Reading a nanobody interface one edit at a time

The target is 4a-hydroxytetrahydrobiopterin dehydratase from Plasmodiidae.

Target sequence: MKLFDKTKINSLIPSWNYKVKPDCYNYIQRKVKFPTFNEACTFLNKLFEENKKLDHHCKYISDYNKIKIKIYTHSSKDVTEKDIQLAQIIDDILKCHNHQIIDKNQK

Starting nanobody, numbered sequentially along its chain: QWQLVESGGGLVQAGGSLRLSCTASGFTFSNVLTGWYRQTAGNEREWVAFITILGVKNYADSVKGRFTISRDNAKNTVYLQMNSLKPEDTAVYYCAAHEFKRPKPSWGQGTPVTVSS

This is the structural model for those sequences.
């Protein structure tokens, strides 16, 4: 049962990209750039605390002051309410931090 | 044994209001993501609203501005206030709870809602 398509995901979490990985899984992804490495580290520490509370994990790729975040529900091989919840928590953390959103079309 | 019980469905005229309730036993809503879903005959179940553990409320575009999800932790109950009802809101409404340590959500049995023109 697929409850969230690209249109619904774009409406709920517009800063996130819905990605399809054929024969594997679908996921949501966000890329952000911080002014400094210290601000990127502060963000990651806060996010790790939230991940521990939720017992729901993401994939993080850290490149100095740039962070890529990838979320999906492994048992579903797709995006569920749990992923949307975590994405919204991440967006809320980002509102409290100085950052730039990297272009959604950037690969 | 934990269970979800929906109530508050019924027949109402277009433009009217209903309040659906979902009460949990065997677990607490304060630690779970909870949502409302609906299904019409011959169709797949569709998402209507969900409330996160932090209280963030999310709505499908078709109900935004008309429906309100809320949680009362003291009564271990999640509500769906449905205002300005339309005939297309006619469906069986289901409550579901998503505990992060469980791979599948827990579902209620459903409460039917009929909106006459």
């Amino acid at each position: 049962m697929k409850l969230f398509d690209k249109t619904k995901i774009n409406s709920l979490i517009p800063s996130w990209n819905y990605k399809v990985k054929p024969d594997c899984y679908n996921y949501i992804q966000r890329k952000v750039k911080f002014p400094t490495f210290n601000e990127a580290c502060t963000f990651l520490n806060k996010l790790f605390e939230e991940n521990k509370k939720l017992d729901h994990h993401c994939k993080y790729i850290s490149d100095y002051n740039k962070i890529k975040i990838k979320i999906y529900t492994h048992s579903s091989k797709d995006v569920t309410e749990k992923d949307i919840q975590l994405a919204q928590i991440i967006d809320d953390i980002l509102k409290c931090h100085n950052h730039q959103i990297i272009d959604k079309n950037q690969k | 044994q934990w269970q979800l019980v929906e109530s508050g469905g019924g027949l109402v005229q277009a433009g009217g209001s209903l309040r659906l309730s979902c009460t949990a036993s065997g677990f607490t809503f304060s630690n779970v993501l909870t949502g409302w879903y609906r299904q019409t005959a011959g169709n797949e179940r569709e998402w209507v609203a969900f409330i996160t553990i932090l209280g963030v409320k999310n709505y499908a575009d078709s109900v935004k501005g008309r429906f309100t999800i809320s949680r009362d932790n003291a009564k271990n109950t999640v509500y769906l206030q449905m205002n300005s009802l339309k005939p297309e809101d006619t469906a069986v409404y289901y409550c579901a709870a998503h505990e992060f340590k469980r791979p599948k959500p827990s579902w209620g049995q459903g409460t039917p809602v009929t909106v006459s023109s």

Every structure and every verdict on binding here is computed rather than measured.

Q: The starting design is the current lead. Its CDR2 residue Ile53 rests against target Leu54 and makes a backbone hydrogen bond to target Gln85. What does I53Y do?

A: Predicted binding is reduced. The model cannot place the mutant reliably, so it is only an inference that a bulky ring fits this spot less well than isoleucine.

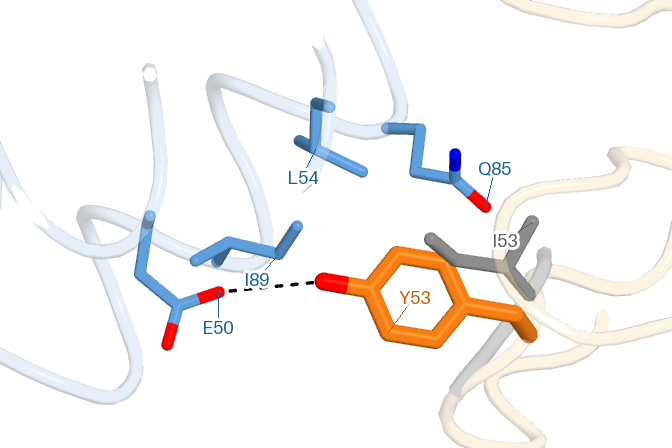
I53Y is shown with the old side chain in gray, the new one in orange, and target Glu50, Leu54, Gln85 and Ile89 in blue. Here and below, any dashes link polar atoms that lie close in one sampled model; the description keeps to bonds found in a majority of the models.

Q: Binder Glu99, in CDR3, only grazes target Lys82. How does E99S fare?

A: The edit is predicted to be harmful. No dependable bound structure emerges, and so faint an original contact does little to explain the loss.

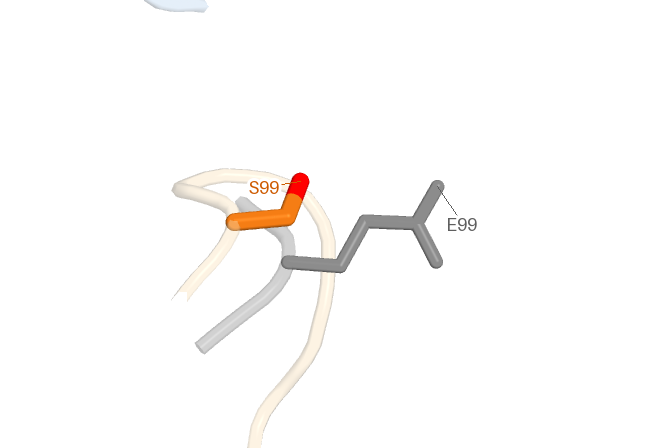
E99S is shown with no target residue near enough to draw.

Q: Binder Leu33, in CDR1, lies against target Glu81 and Gln85. What follows from L33Q?

A: The mutant is much less likely to bind, by the model, and its placement is uncertain. Although both target residues have polar tips, leucine may be covering their carbon stems, a job that suits an amide poorly.

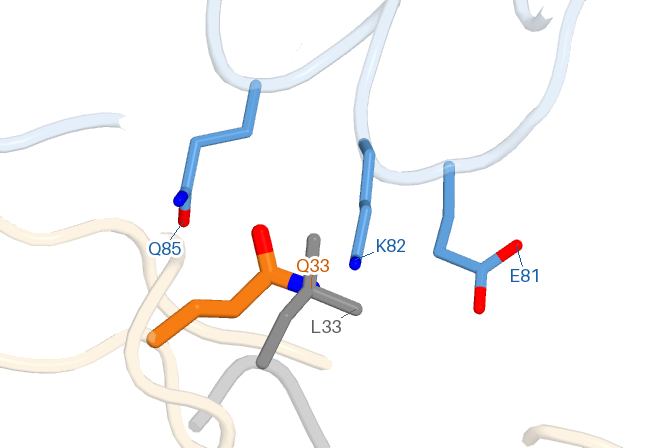
L33Q is shown beside target Glu81, Lys82 and Gln85.

Q: L33S puts a small polar side chain at the same position, by target Glu81 and Gln85. How does it compare with the current lead?

A: Predicted binding is reduced, again without a trustworthy complex. Both polar replacements fall behind leucine, which suggests that nonpolar surface matters here.

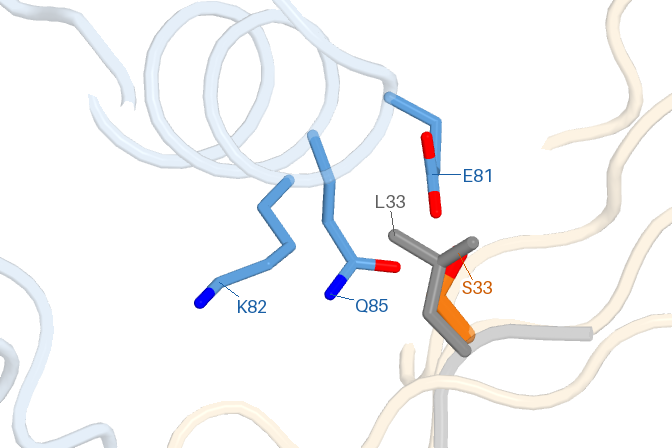
L33S appears with target Glu81, Lys82 and Gln85.

Q: What happens with I53P, which replaces the binder isoleucine that touches target Leu54 and has a backbone hydrogen bond to target Gln85?

A: Predicted binding is sharply reduced, and the model settles on no clear arrangement. Proline lacks a backbone amide hydrogen and restricts the chain's shape, so it may distort this part of CDR2.

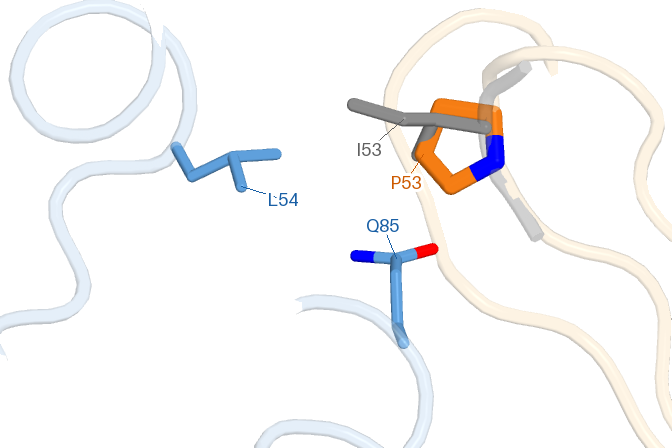
I53P is laid onto the earlier design's pose, near target Leu54 and Gln85.

Q: The binder's own Leu54, in CDR2, contacts target Ile89. What is the effect of L54Y?

A: Predicted binding is improved, and this mutant becomes the current lead. Tyr54 keeps the contact with target Ile89, leans on target Glu50, and hydrogen bonds to target Glu50 and Lys53. Elsewhere, binder His98 gains contact with target Glu81. Tyrosine probably suits this mixed patch because its ring covers nonpolar surface while its hydroxyl reaches charged groups.

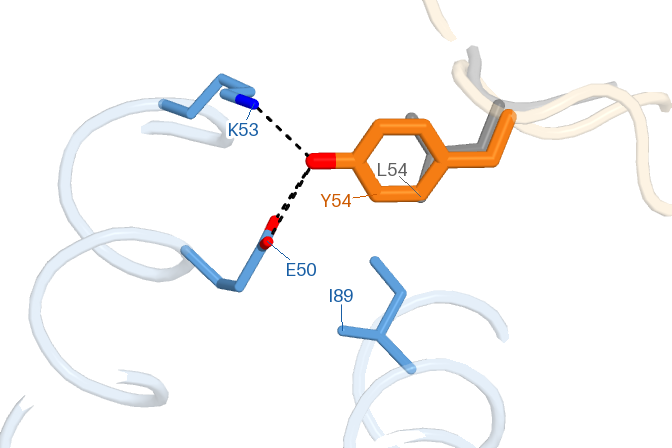
L54Y is shown among target Glu50, Lys53 and Ile89.

Q: Binder His98, in CDR3, hydrogen bonds to target Glu81 and sits against both it and target Lys82. What does H98K bring?

A: The edit is predicted to be very harmful, and the new contacts cannot be read reliably. Lysine could pair with the glutamate in principle, but it may miss histidine's geometry and be repelled by target Lys82.

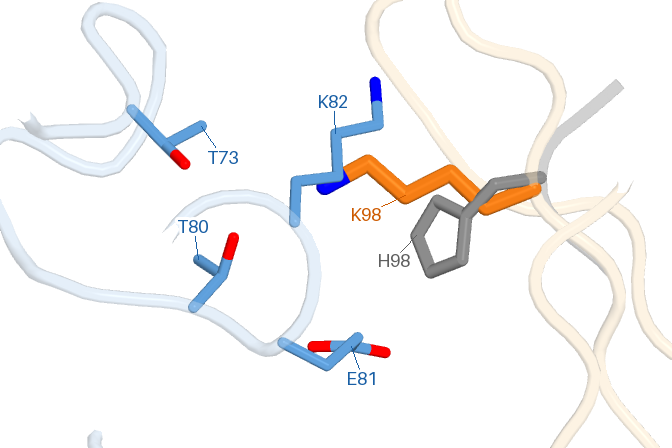
H98K is laid onto the earlier design's pose, with target Thr73, Thr80, Glu81 and Lys82.

Q: And H98R, which puts arginine in place of that histidine beside target Glu81 and Lys82?

A: By the model, this mutant is less likely to bind. Arg98 forms a salt bridge with target Glu81 but also presses against target Lys82, bringing like charges together. The repulsion plausibly outweighs the attraction.

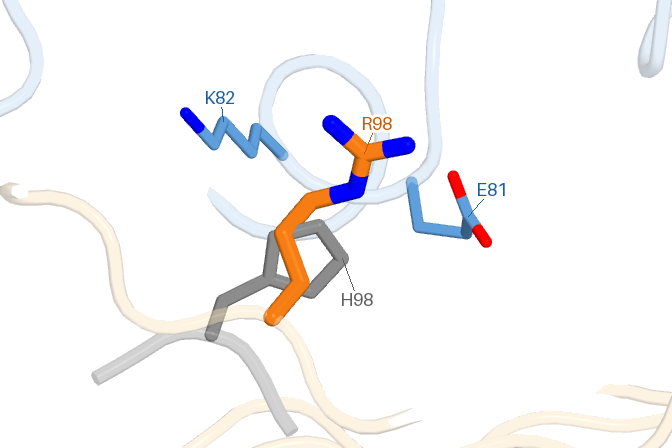
H98R is shown next to target Glu81 and Lys82.

Q: In the current lead, Ile53 touches target Leu54 and Gln85, with a backbone hydrogen bond to the latter. How does I53Q do?

A: Predicted binding is reduced. Gln53 merely brushes those two residues, the hydrogen bond is gone, and binder Tyr54 no longer leans on target Glu50. A compact hydrophobic side chain seems to help seat the loop.

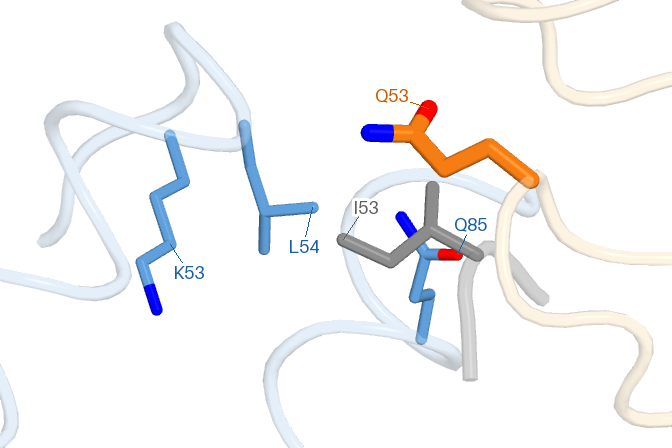
I53Q appears with target Lys53, Leu54 and Gln85.

Q: Binder Glu99 has no consistent contact with the target in the current lead. What comes of reversing its charge with E99R?

A: The edit is predicted to be helpful and joins L54Y in the current lead. Arg99 makes no lasting contact either, and binder Phe100 loses touch with target Leu54, so the contacts do not explain the gain. Arginine may act through loop shape or longer-range electrostatics; the E99S result suggests that simply removing the acid is not enough.

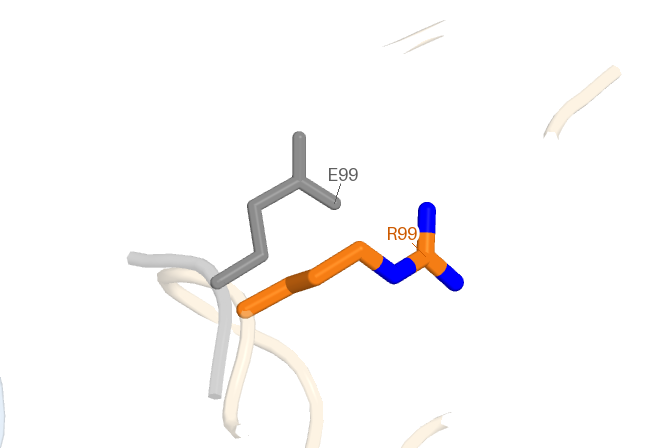
E99R is shown without target residues, as none lies close enough.

Q: Binder Tyr54 now contacts target Glu50, Lys53 and Ile89, hydrogen bonding to the first two. What does Y54D do?

A: Predicted binding is greatly reduced. Asp54 keeps only a glancing contact with target Ile89, and binder Trp107 parts from target Met1. Aspartate is probably too short to span the patch, and target Glu50 may repel it.

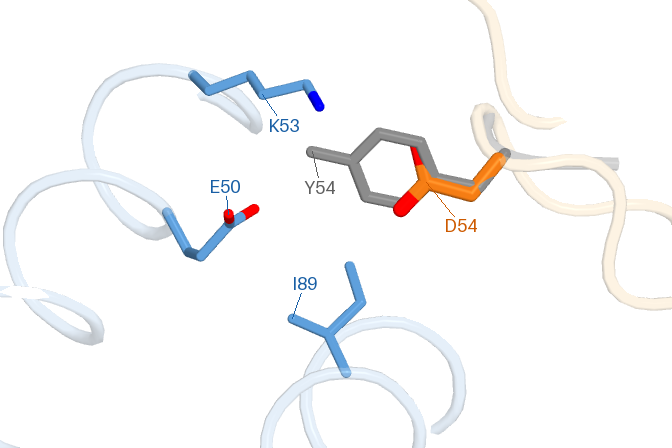
Y54D is shown with target Glu50, Lys53 and Ile89.

Q: Binder Phe50, in CDR2, nestles against target Phe4, Glu81 and Ile84. How does F50K turn out?

A: The model finds the mutant far less likely to bind and offers no convincing complex. Despite the nearby glutamate, this patch is largely hydrophobic, so trading an aromatic ring for a charge is likely to be costly.

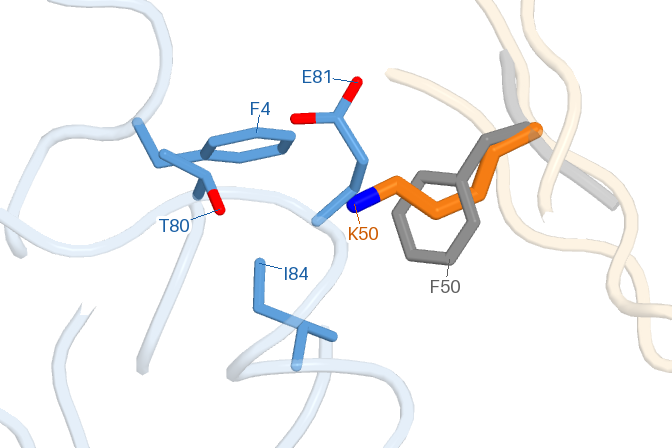
F50K is laid onto the earlier design's pose, by target Phe4, Thr80, Glu81 and Ile84.

Q: Binder Val56, in CDR2, just reaches target Gln88. What is the result of V56K?

A: This mutant is more likely to bind, by the model, so the current lead becomes L54Y+V56K+E99R. Lys56 lies against target Gln88, although binder Trp107 loses its contact with target Met1. The longer side chain may cover surface that valine hardly reaches.

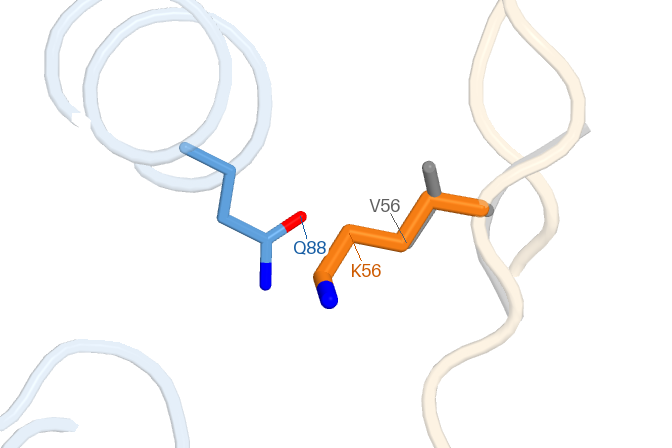
V56K is shown beside target Gln88.

Q: Binder Asn58, in CDR2, touches target Leu12 and hydrogen bonds to target Gln88. What happens when N58Q lengthens it by one carbon?

A: Predicted binding is strongly reduced, and the bound arrangement becomes uncertain. Since the amide group is retained, the likely issue is reach: a hydrogen bond needs suitable distance and direction as well as suitable chemistry.

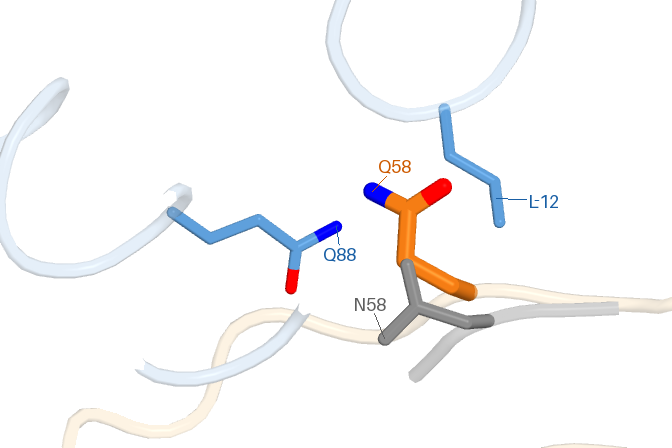
N58Q appears with target Leu12 and Gln88.

Q: Binder Thr52, in CDR2, rests on target Gln85. How does T52N compare?

A: The change is predicted to be harmful. Asn52 still meets target Gln85, so the contacts give no clear reason. Threonine's branched shape may support the loop better.

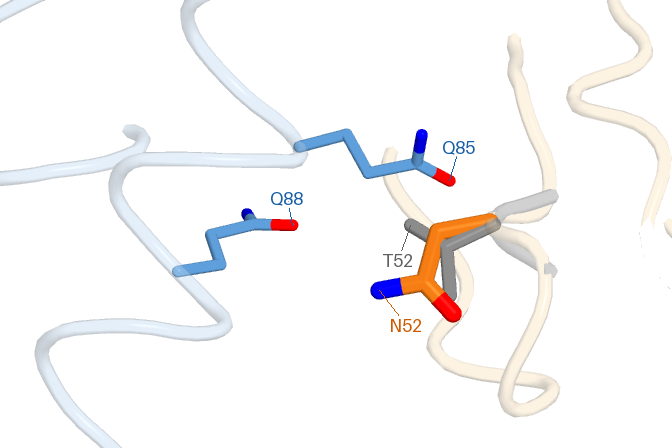
T52N is shown near target Gln85 and Gln88.

Q: Binder Lys56 lies against target Gln88. What does K56H do?

A: Predicted binding is reduced. Yet His56 touches target Gln88, Ile89 and Asp92 and hydrogen bonds to that aspartate, so added contacts need not mean a better prediction. Lysine's flexibility or its positive charge near the acid may be worth more.

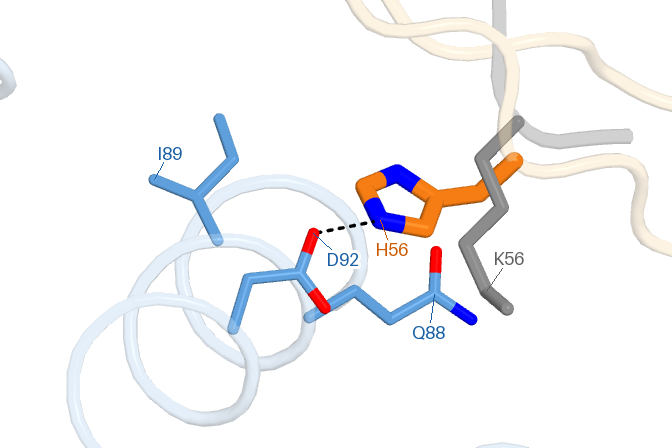
K56H is shown with target Gln88, Ile89 and Asp92.

Q: What about K56S, which puts a short hydroxyl side chain where the binder's lysine meets target Gln88?

A: The mutant is much less likely to bind, by the model, which cannot position it with confidence. Serine has neither the length nor the charge of lysine, and either loss could matter.

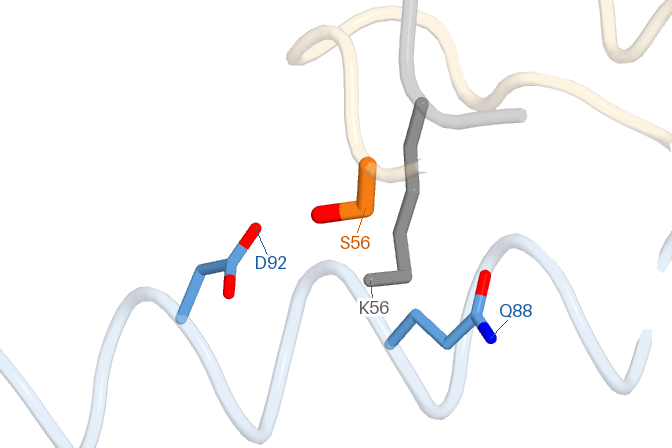
K56S appears beside target Gln88 and Asp92.

Q: K56N swaps the same lysine, against target Gln88, for a small amide. How does it fare?

A: This edit is predicted to be harmful. Asn56 hydrogen bonds to target Gln88 instead of lying along it, and binder Lys101 loses its salt bridge with target Asp55. The result again fits a preference for a long, positive side chain at position 56.

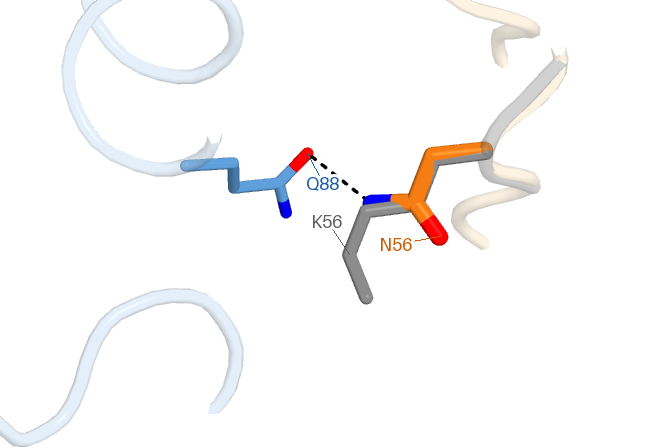
K56N is shown next to target Gln88.

Q: Binder His98 still touches target Glu81 and Lys82 and hydrogen bonds to the glutamate. What follows from H98L?

A: Predicted binding is greatly reduced. Leu98 keeps only the contact with target Lys82. Binder Tyr37 gains packing against target Glu81, but binder Leu33 leaves target Lys82, and binder Lys101 loses a backbone hydrogen bond to target Asp55. Taken with H98K and H98R, this suggests that histidine suits the site by bonding to the glutamate without a full positive charge.

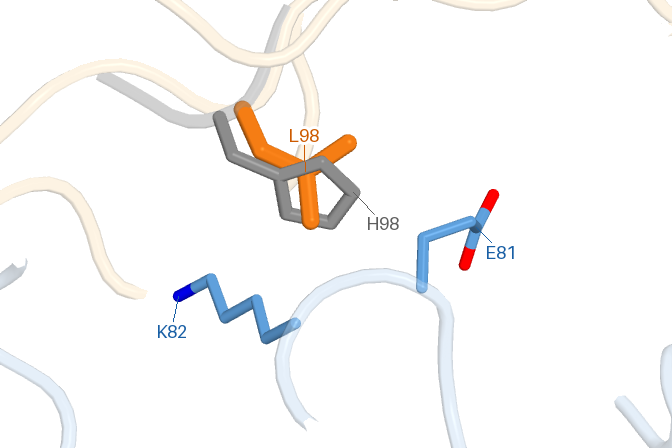
H98L is shown with target Glu81 and Lys82.

The best design overall is L54Y+V56K+E99R. Its predicted binding is much improved over the start, and its modelled interface is moderately confident.

Final sequence: QWQLVESGGGLVQAGGSLRLSCTASGFTFSNVLTGWYRQTAGNEREWVAFITIYGKKNYADSVKGRFTISRDNAKNTVYLQMNSLKPEDTAVYYCAAHRFKRPKPSWGQGTPVTVSS

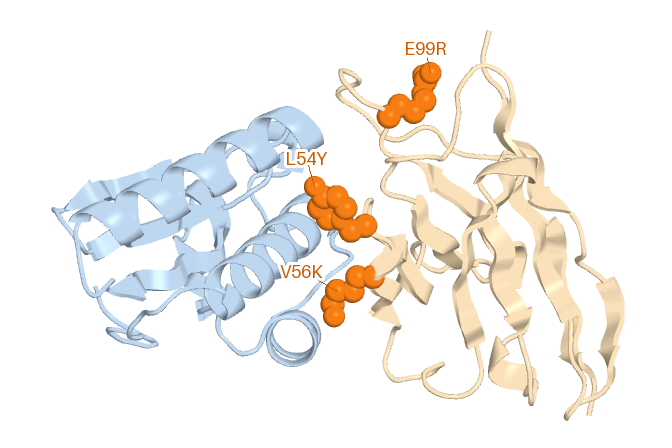
The whole final complex shows the target in pale blue and the binder in pale orange, with side chains that differ from the start as orange spheres.

For this target, the predictions favor hydrophobic contacts bordered by well-placed hydrogen bonds, with CDR2 carrying much of the interface. They favor aromatic binder Phe50 against target Phe4 and Ile84, and aliphatic binder Leu33 and Ile53 around target Gln85. Binder framework residues Tyr37, Arg45 and Trp47 also meet the target's N-terminal stretch, though no mutant tests them.

Among the binder's polar residues, the predictions favor Tyr54 to span target Glu50, Lys53 and Ile89, Asn58 to bond with target Gln88, His98 to bond with target Glu81, and compact Thr52 beside target Gln85. They also prefer long, positive side chains at two binder positions: lysine at 56 and, for reasons the contacts leave open, arginine at 99.

The binder changes to avoid, by the model, are polar replacements at 33, lysine at 50, asparagine at 52, proline, tyrosine or glutamine at 53, a short acid at 54, shorter side chains at 56, a longer amide at 58, and either a full positive charge or a purely nonpolar side chain at 98.